Biochemist: The target is glycerol-3-phosphate dehydrogenase (GpsA) from Methanothermobacter thermautotrophicus.

Target sequence: MMVTVIGAGSFGTAIAQVLSWNAEMVRLMARRSEVVENINRTRENSAYHPGVKLRDNIEATLMDGSVLEESEYVFMAVPSGNLRSIVRSMNSSLEDKKIVSCIKGIEHPGLKTMSSVIREETGSRTVFSISGPNFADELIRGMTSGITVGASTRYAREIAGLLKSPRIILDHSENVEGVEFCGILKNVYAVAMGILDGQITGENHRHSLLTLCFREMNLILNEMGYGELHDRFCGFGDFLLTSTTDKSRNRTLGLMLGKKMRLSEDSTITIESLRSIRAIRELTEGLELPVLEMVYQTMQEPENVNLYIREFQERISRPEF

Starting minibinder: SEKEKIVEEFRKRMREARKLLYEAAETGDREQAEELIEEAWEIAEEARDYAEELGDPKLERRAWEMEYEIAYTHFEIAEEFGDKEQARKSWRIFRKAYRQIRELR

Modelled complex:
Amino acid sequence: MMVTVIGAGSFGTAIAQVLSWNAEMVRLMARRSEVVENINRTRENSAYHPGVKLRDNIEATLMDGSVLEESEYVFMAVPSGNLRSIVRSMNSSLEDKKIVSCIKGIEHPGLKTMSSVIREETGSRTVFSISGPNFADELIRGMTSGITVGASTRYAREIAGLLKSPRIILDHSENVEGVEFCGILKNVYAVAMGILDGQITGENHRHSLLTLCFREMNLILNEMGYGELHDRFCGFGDFLLTSTTDKSRNRTLGLMLGKKMRLSEDSTITIESLRSIRAIRELTEGLELPVLEMVYQTMQEPENVNLYIREFQERISRPEF
Amino acid sequence: SEKEKIVEEFRKRMREARKLLYEAAETGDREQAEELIEEAWEIAEEARDYAEELGDPKLERRAWEMEYEIAYTHFEIAEEFGDKEQARKSWRIFRKAYRQIRELR
């Protein structure tokens, strides 16, 4: 089976390596010819994974819809902000493909999941998702990783066959968009944990706050009809990974905010985080979400983080029983 | 009634501004995007004026949310085209709109 991965960044290259163990050939589409040449000549993507040798059945190409003709499955691993334009540039080449989104983002305006963007632009009815605790540098090196497959059962089995490895642990949900929302929500709460870790110490406190964050995440999932996902790799697993490790960019952003460290207002990570937080607030209007509110207030007015943390602490210290 | 007519004018402007905003985000042409954004601003300000005339805090909040979305979209367009001055301006407007939304809770 031929498989194409669109997007040769950190995760796209990692997932291409995973797929290469089961597919006859993997085509990896990159925007830049120097990346294509680096992979094809040296079996490396040095910009993203220095020193990692890619398997011989991975072939890099430029973005070109014509090379999709031979592929049954297409994995999308481009930045969320670029997804719509990239899908349009492929035009009808994607219409009859089985498309798996690996993207943990939401389109704004319109509050659209990546799978929704793909369906709108292609008309395809076979659009799926994967998500989980998968740092790309660990995934590409064959370290143990859990992945949730968001697809109907038939297609979930096919996707599982493509991802099969002794070190890949799979679970499944038919809620394609639910899997995607888990990926969006965990980033919001990773920022929250970073902010709180920046001012509050102690393992009892930290784990109590992790519980409150996860509880809010579950309230949101339940409100949206995705409550069954809370204990999947895309849910608890990815939340725990991104909220507790120094490798998480969102937790690091939160930590800088909580320590009142200077941030550029033009920072891409700051802008992307605020976009996601705003989208989630719009989708959850009517729910009482004190952690989310604290994050939102802090992101809007970082100089006031001490006040927002104090208000949050006062709010959560009142018994609700 | 007269209030019902004002609410309908508000809703019409909100729909129109959102349509212009989506077109601005979709065009890929810098000059066209700027023109669509400017038009969306004019219509959103009209919607806010209607909401303030009615004195309805929910509609005032929705009008500020539209201005919030326009400013954020304009920021993204400015970033895409490397216009740092416009990006900073749009970010400041975005933050001011958020403060107004917060005060209307």
């Amino acid at each position: 089976m031929m498989v194409t991965v669109i997007g040769a960044g950190s995760f796209g290259t990692a997932i291409a390596q995973v797929l290469s163990w089961n597919a006859e050939m993997v085509r990896l589409m990159a925007r830049r010819s120097e990346v294509v040449e680096n992979i094809n000549r040296t079996r490396e993507n040095s910009a993203y994974h220095p020193g990692v040798k890619l398997r011989d059945n991975i072939e890099a190409t430029l973005m070109d819809g014509s090379v999709l003709e031979e592929s049954e499955y297409v994995f999308m691993a481009v930045p969320s902000g670029n997804l719509r334009s990239i899908v349009r540039s492929m035009n009808s080449s994607l219409e009859d493909k089985k498309i798996v989104s690996c993207i943990k983002g939401i389109e704004h305006p319109g509050l659209k999941t990546m799978s929704s963007v793909i369906r709108e632009e292609t008309g395809s009815r076979t659009v799926f998702s994967i998500s989980g605790p998968n740092f790309a540098d660990e995934l590409i090196r064959g370290m143990t990783s859990g992945i949730t497959v968001g697809a109907s059962t038939r297609y979930a089995r096919e996707i599982a066959g493509l991802l099969k490895s002794p070190r890949i642990i799979l679970d499944h949900s038919e809620n394609v968009e639910g899997v995607e929302f888990c990926g969006i929500l965990k980033n919001v709460y990773a920022v929250a944990m970073g902010i709180l870790d920046g001012q509050i110490t102690g393992e009892n406190h930290r784990h109590s706050l992790l519980t409150l964050c996860f509880r809010e995440m579950n309230l949101i999932l339940n409100e949206m009809g995705y409550g069954e996902l809370h204990d999947r790799f895309c849910g608890f697993g990815d939340f725990l990974l991104t909220s507790t490790t120094d490798k998480s960019r969102n937790r690091t952003l939160g930590l800088m905010l909580g320590k009142k460290m200077r941030l550029s207002e033009d920072s891409t990570i700051t802008i992307e985080s605020l976009r996601s937080i705003r989208a989630i607030r719009e989708l959850t209007e009517g729910l009482e979400l004190p952690v989310l509110e604290m994050v939102y207030q802090t992101m809007q007015e970082p100089e006031n983080v001490n006040l927002y943390i104090r208000e949050f602490q006062e709010r959560i210290s009142r018994p609700e029983f | 009634s007269e209030k019902e007519k004002i609410v309908e004018e508000f809703r019409k402007r909100m729909r129109e501004a959102r349509k212009l905003l989506y077109e601005a985000a979709e065009t890929g042409d810098r000059e066209q995007a700027e023109e669509l954004i400017e038009e969306a601003w004019e219509i959103a300000e009209e919607a806010r004026d209607y909401a303030e005339e009615l004195g309805d805090p929910k509609l005032e909040r929705r009008a500020w949310e539209m201005e919030y979305e326009i400013a954020y979209t304009h920021f993204e367009i400015a970033e895409e085209f490397g216009d740092k001055e416009q990006a900073r301006k749009s970010w400041r407007i975005f933050r001011k709109a958020y403060r107004q939304i917060r005060e209307l809770r």

Structural biologist: Every structure and every shift in binding discussed here is computed, not measured.

Biochemist: What does the first trial, Arg95→Tyr/Tyr98→Trp/Arg105→Glu, do for the binder?

Structural biologist: It leaves the prediction as poor as before. Positions 95 and 98 sit in helix 4, and 105 ends the chain. Neither version docks convincingly, so the starting design remains the current lead.

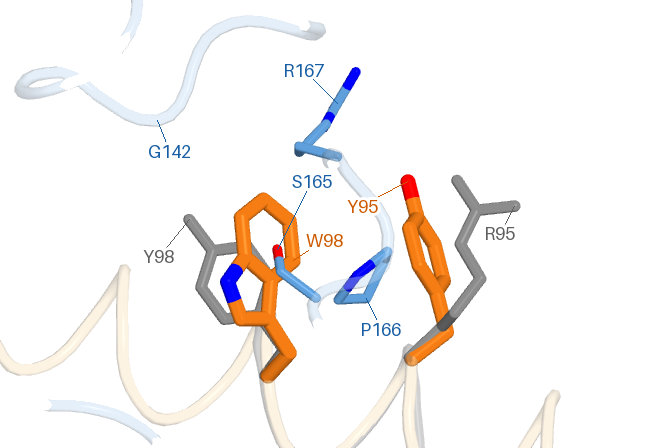
Tyr98→Trp and Arg95→Tyr near target Ser165, Pro166 and Arg167, with the old binder overlaid on the new pose, old side chains gray, new ones orange and target residues blue. These views use one predicted model apiece and draw its polar contacts as dashes; the text counts only contacts that most of the models share.

Biochemist: And Glu65→Trp/Tyr68→Glu/Arg95→Tyr?

Structural biologist: No predicted change. Helix 3 trades an acid for an aromatic and vice versa, alongside the helix 4 swap, but there is no dependable interface to interpret.

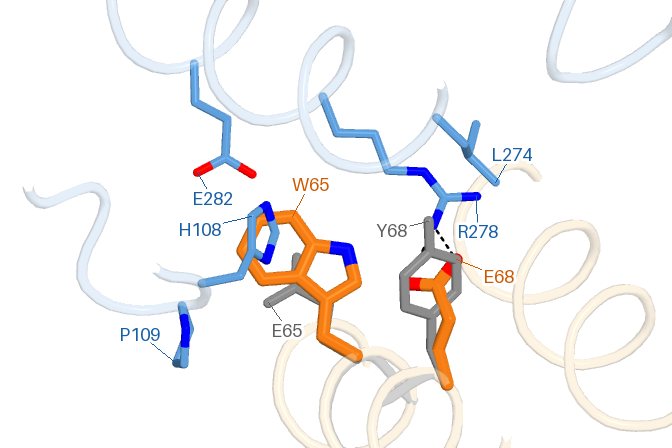
Tyr68→Glu and Glu65→Trp, overlaid near target His108, Pro109 and Arg278.

Biochemist: What about Glu80→Trp alone?

Structural biologist: The prediction is equally poor. With this large ring on helix 3, the binder's placement remains uncertain.

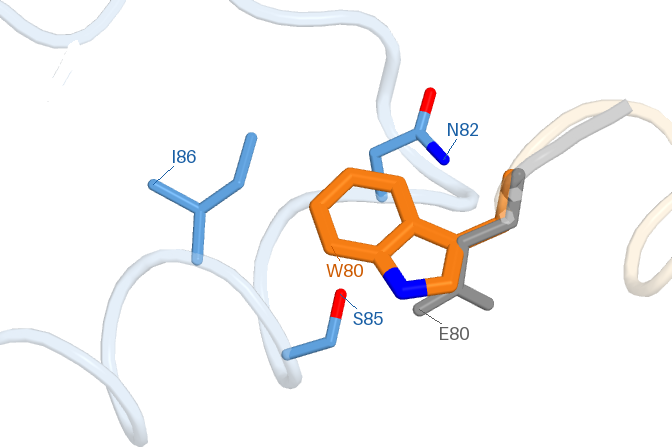
Glu80→Trp, overlaid near target Asn82, Ser85 and Ile86.

Biochemist: How does Tyr22→Glu/Glu65→Trp/Arg105→Glu fare?

Structural biologist: Neither a gain nor a loss is predicted. These swaps span helix 1, helix 3 and the tail without establishing a clear binding mode.

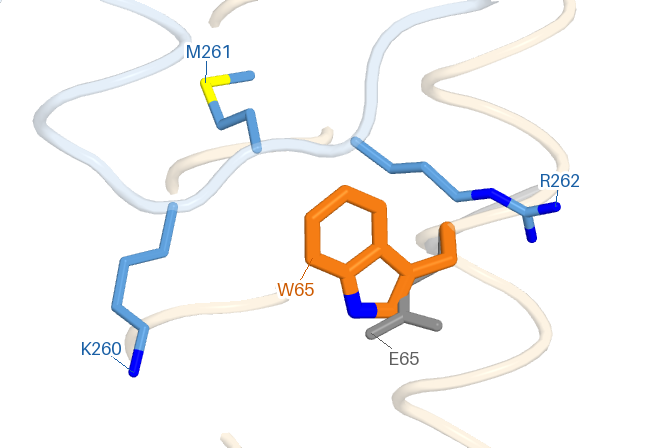
Glu65→Trp, overlaid near target Lys260, Met261 and Arg262.

Biochemist: And Thr73→Val/Phe75→Asp/Arg99→Asn?

Structural biologist: Again, predicted binding doesn't budge. The changes to helices 3 and 4 yield no trustworthy contacts, and the starting design stays.

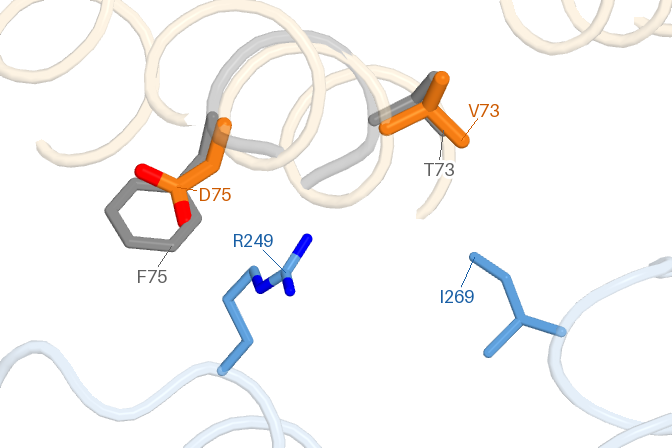
Phe75→Asp and Thr73→Val, overlaid near target Arg249 and Ile269.

Biochemist: What happens with Tyr68→Glu/Arg95→Tyr/Tyr98→Trp?

Structural biologist: A large predicted gain makes this the current lead. The previously unplaced binder now has a defined site. Its Glu68 forms a salt bridge with target Arg278. Tyr95 rests against target Leu263 and Leu274 and hydrogen-bonds to the backbone of Met299 and Gln300. Trp98 nestles among target Leu274, Tyr296, Met299 and Gln300, hydrogen-bonding to Leu274's backbone.

Both rings offer a broad surface and a hydrogen-bond donor, which plausibly suits a greasy patch with exposed backbone. Yet they did nothing for the first trial, so the credit belongs to the combination.

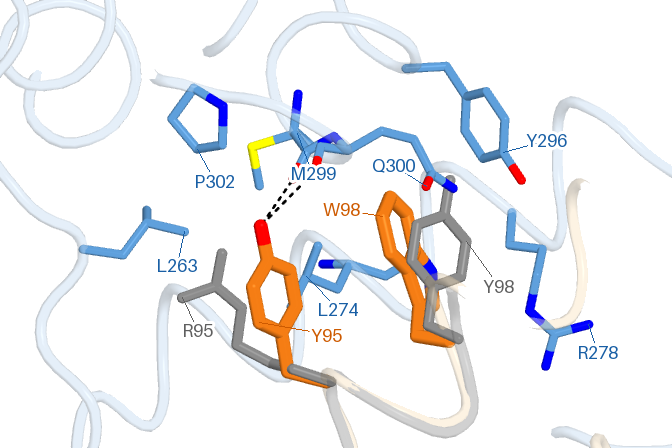
Tyr98→Trp and Arg95→Tyr, overlaid near target Leu263, Leu274, Tyr296, Met299 and Gln300.

Biochemist: How about Glu79→Lys/Arg105→Glu?

Structural biologist: That brings a large predicted loss and is dropped. Binder Glu79, in helix 3, only grazed target Asp266 and Thr268, and Arg105 had no consistent partner, yet the variant no longer docks reliably. Those contacts don't explain it.

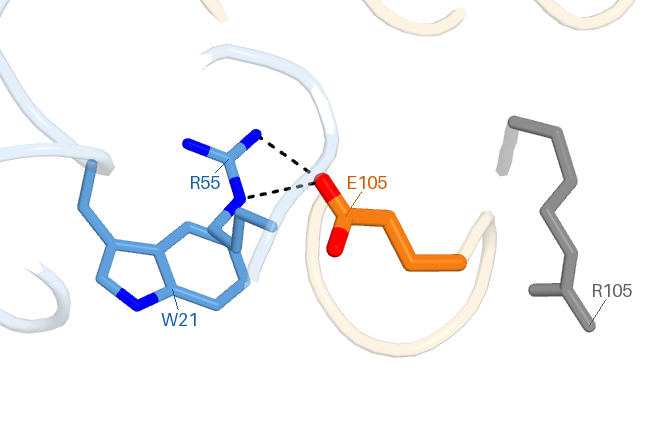
Arg105→Glu, overlaid near target Trp21 and Arg55.

Biochemist: What does Tyr22→Glu/Glu65→Trp/Arg105→Glu do on the current lead?

Structural biologist: It gives a predicted gain, and all three carry forward. Binder Tyr22 lay against target Arg84, whereas Glu22 forms a salt bridge with Arg88, though near the target's like-charged Glu107. Binder Glu65 sat close to another acid, target Glu282; Trp65 instead packs against that residue and His108, Pro109, Leu111, Arg278 and Ala279. The once idle position 105 now bridges to target Arg278 and Arg281 and hydrogen-bonds to Tyr296.

Better charge matching and added packing may both contribute. The same swaps made no difference earlier, suggesting they need an already anchored binder.

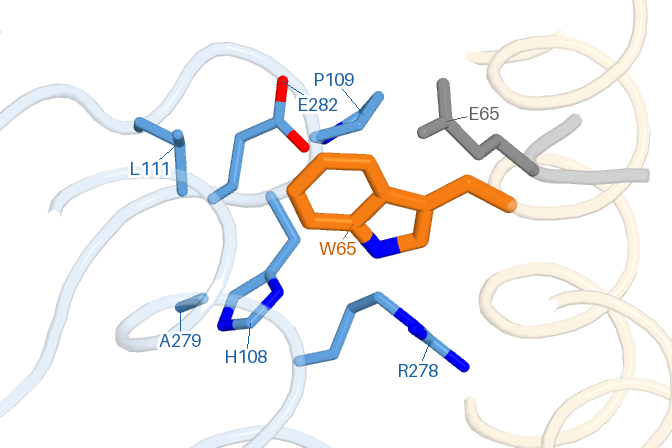
Glu65→Trp with target His108, Pro109, Leu111, Arg278, Ala279 and Glu282.

Biochemist: And Glu69→Gln?

Structural biologist: The predicted loss is large, so Glu69 stays. From helix 3, it touches target His108 and forms a salt bridge with Arg275. Glutamine is similar in size but neutral, and with it the binder's placement becomes uncertain, which suggests the charge matters.

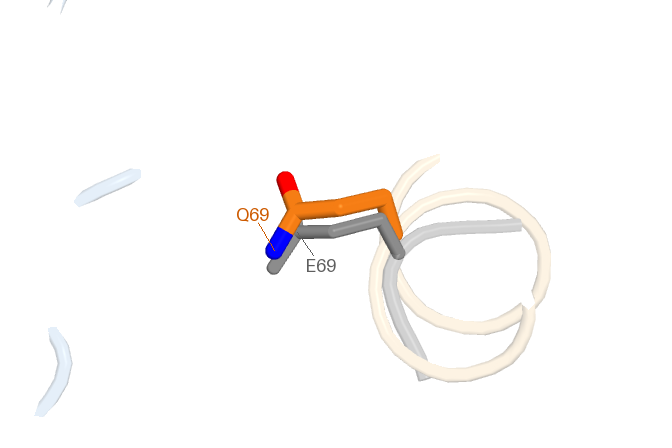
Glu69→Gln, overlaid, with no target residue close enough to draw.

Biochemist: What comes of Glu103→Lys?

Structural biologist: Predicted binding is about the same, and the swap isn't kept. Neither residue at this helix 4 position steadily engages the target, probably why reversing the charge matters little. Elsewhere, binder Glu22 gains packing against target Arg84 and Ser85, while binder Arg102 nears the target's like-charged Arg281.

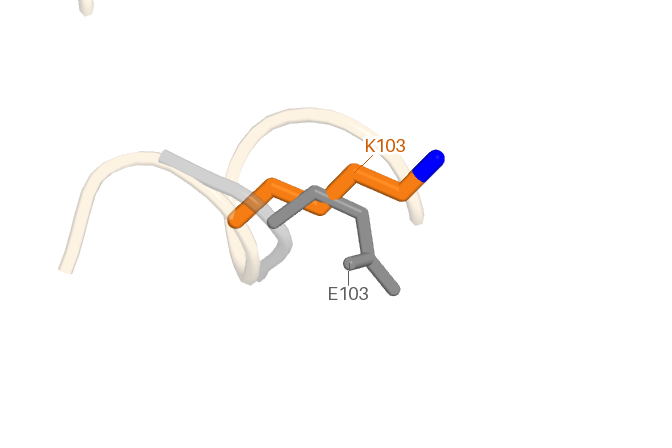
Glu103→Lys, with no target residue close enough to draw.

Biochemist: And Arg15→Glu/Glu45→Arg/Lys96→Arg?

Structural biologist: Essentially level in the prediction, so the current lead stands. These positions, in helices 1, 2 and 4, had no lasting contacts, and afterward only Glu15 brushes target Arg88. Other contacts shuffle, with binder Glu26 moving its hydrogen bond from target Ser85 to Asn82.

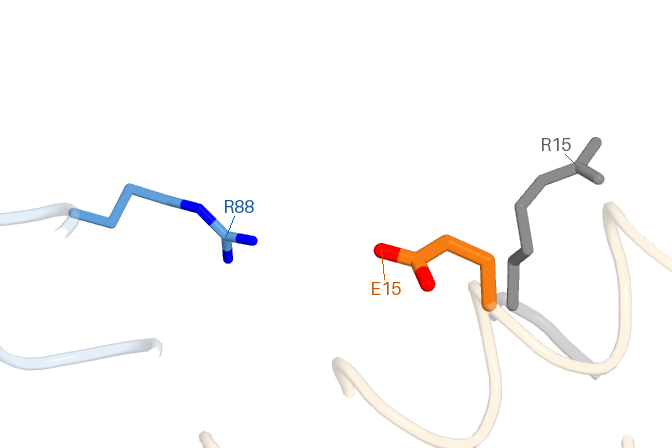
Arg15→Glu with target Arg88.

Biochemist: What about Arg15→Glu/Glu79→Lys/Glu85→Arg?

Structural biologist: This is a predicted gain and becomes the current lead. Where binder Glu79 skimmed target Asp266 and Thr268, Lys79 hydrogen-bonds to Asp266's backbone. Positions 15 and 85, the latter in helix 4, have no stable partners before or after, while binder Arg99 gains packing against target Gln300.

Lysine plausibly suits this acidic loop, but its effect isn't isolated. Lys79 and Glu105 together gave a large predicted loss earlier, so the surrounding sequence seems to matter.

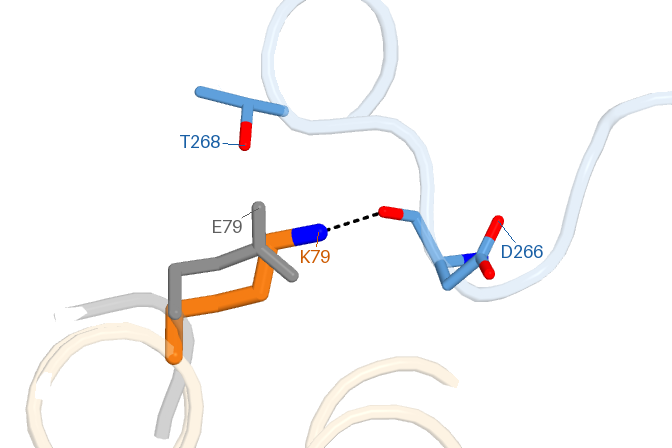
Glu79→Lys with target Asp266 and Thr268.

Biochemist: How does Tyr72→Glu turn out?

Structural biologist: As a large predicted loss, so it is discarded. Binder Tyr72, in helix 3, lies across target Ile271 and Arg275. Glutamate touches both and even adds a salt bridge to Arg275, but perhaps cannot replace the ring's broad surface. Contacts also shift elsewhere, with binder Arg61 losing its bridge to target Glu285.

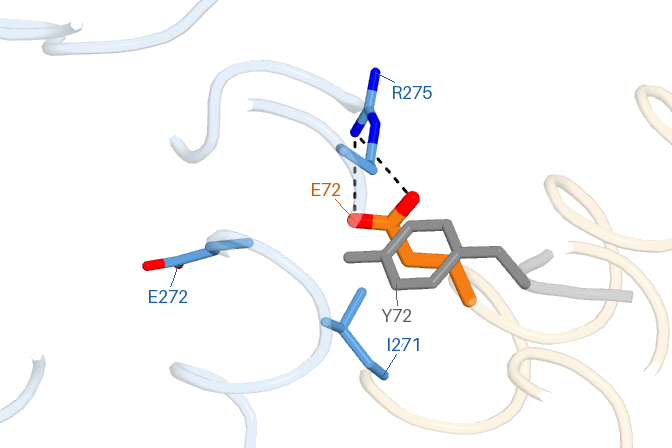
Tyr72→Glu with target Ile271, Glu272 and Arg275.

Biochemist: And Trp98→Val/Glu105→Trp?

Structural biologist: A loss is predicted, and neither swap is kept. The smaller Val98 still reaches target Leu274, Tyr296 and Gln300, but gives up Ile277, Arg278, Met299 and the hydrogen bonds. Trp105 trades the salt bridge to target Arg281 for packing against Arg281, Glu282 and Glu285. Binder Trp91 also loses contacts with target Leu263, Asp266 and Ser267. Either swap could be responsible.

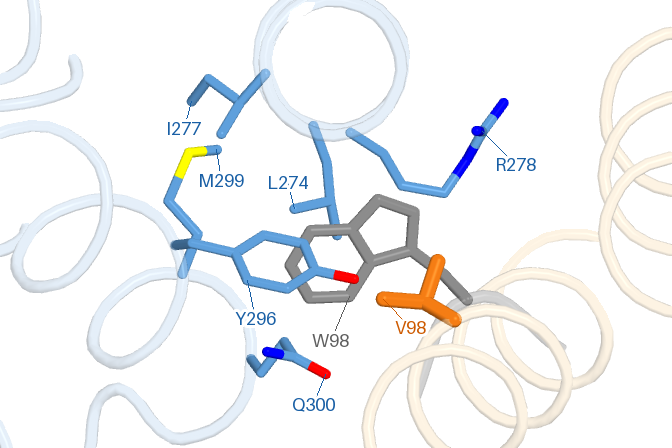
Trp98→Val with target Leu274, Ile277, Arg278, Tyr296, Met299 and Gln300.

Biochemist: Which design is best overall?

Structural biologist: The one combining Tyr68→Glu/Arg95→Tyr/Tyr98→Trp, Tyr22→Glu/Glu65→Trp/Arg105→Glu and Arg15→Glu/Glu79→Lys/Glu85→Arg. It shows a large predicted gain over the start, with a confidently modelled interface.

Its sequence: SEKEKIVEEFRKRMEEARKLLEEAAETGDREQAEELIEEAWEIAEEARDYAEELGDPKLERRAWWMEEEIAYTHFEIAKEFGDKRQARKSWRIFYKAWRQIRELE

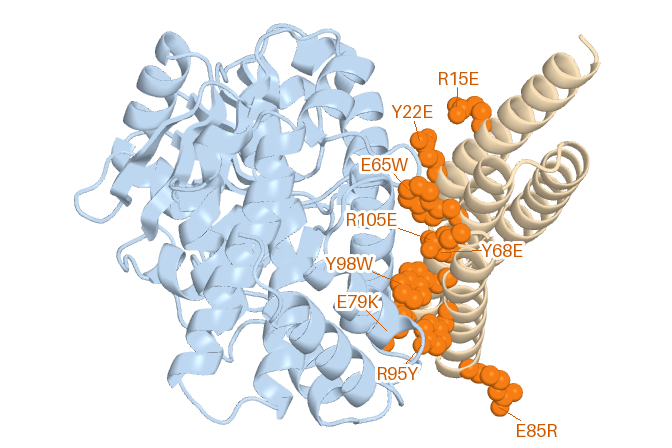
The final complex, with the target pale blue, the binder pale orange and side chains that differ from the start as orange spheres.

Biochemist: So what does this target want from a binder?

Structural biologist: The predictions favor an aromatic face on binder helices 3 and 4. Tyr95 and Trp98 cover the patch around target Leu274 and bond to its backbone atoms. Binder Tyr72 covers target Ile271, together with Phe75, Trp91 and Phe94, while binder Trp65 lies by target Pro109 and Leu111.

Around those rings, they favor binder acids at 22, 68, 69 and 105, facing target Arg88, Arg278, Arg275 and Arg281 respectively, and a donor such as Lys79 toward target Asp266. The predicted gains all come from grouped swaps, so individual contributions remain uncertain.

They argue against neutralizing binder Glu69, shrinking Trp98 while putting a ring at 105, or trading Tyr72 for an acid, even when that adds a salt bridge.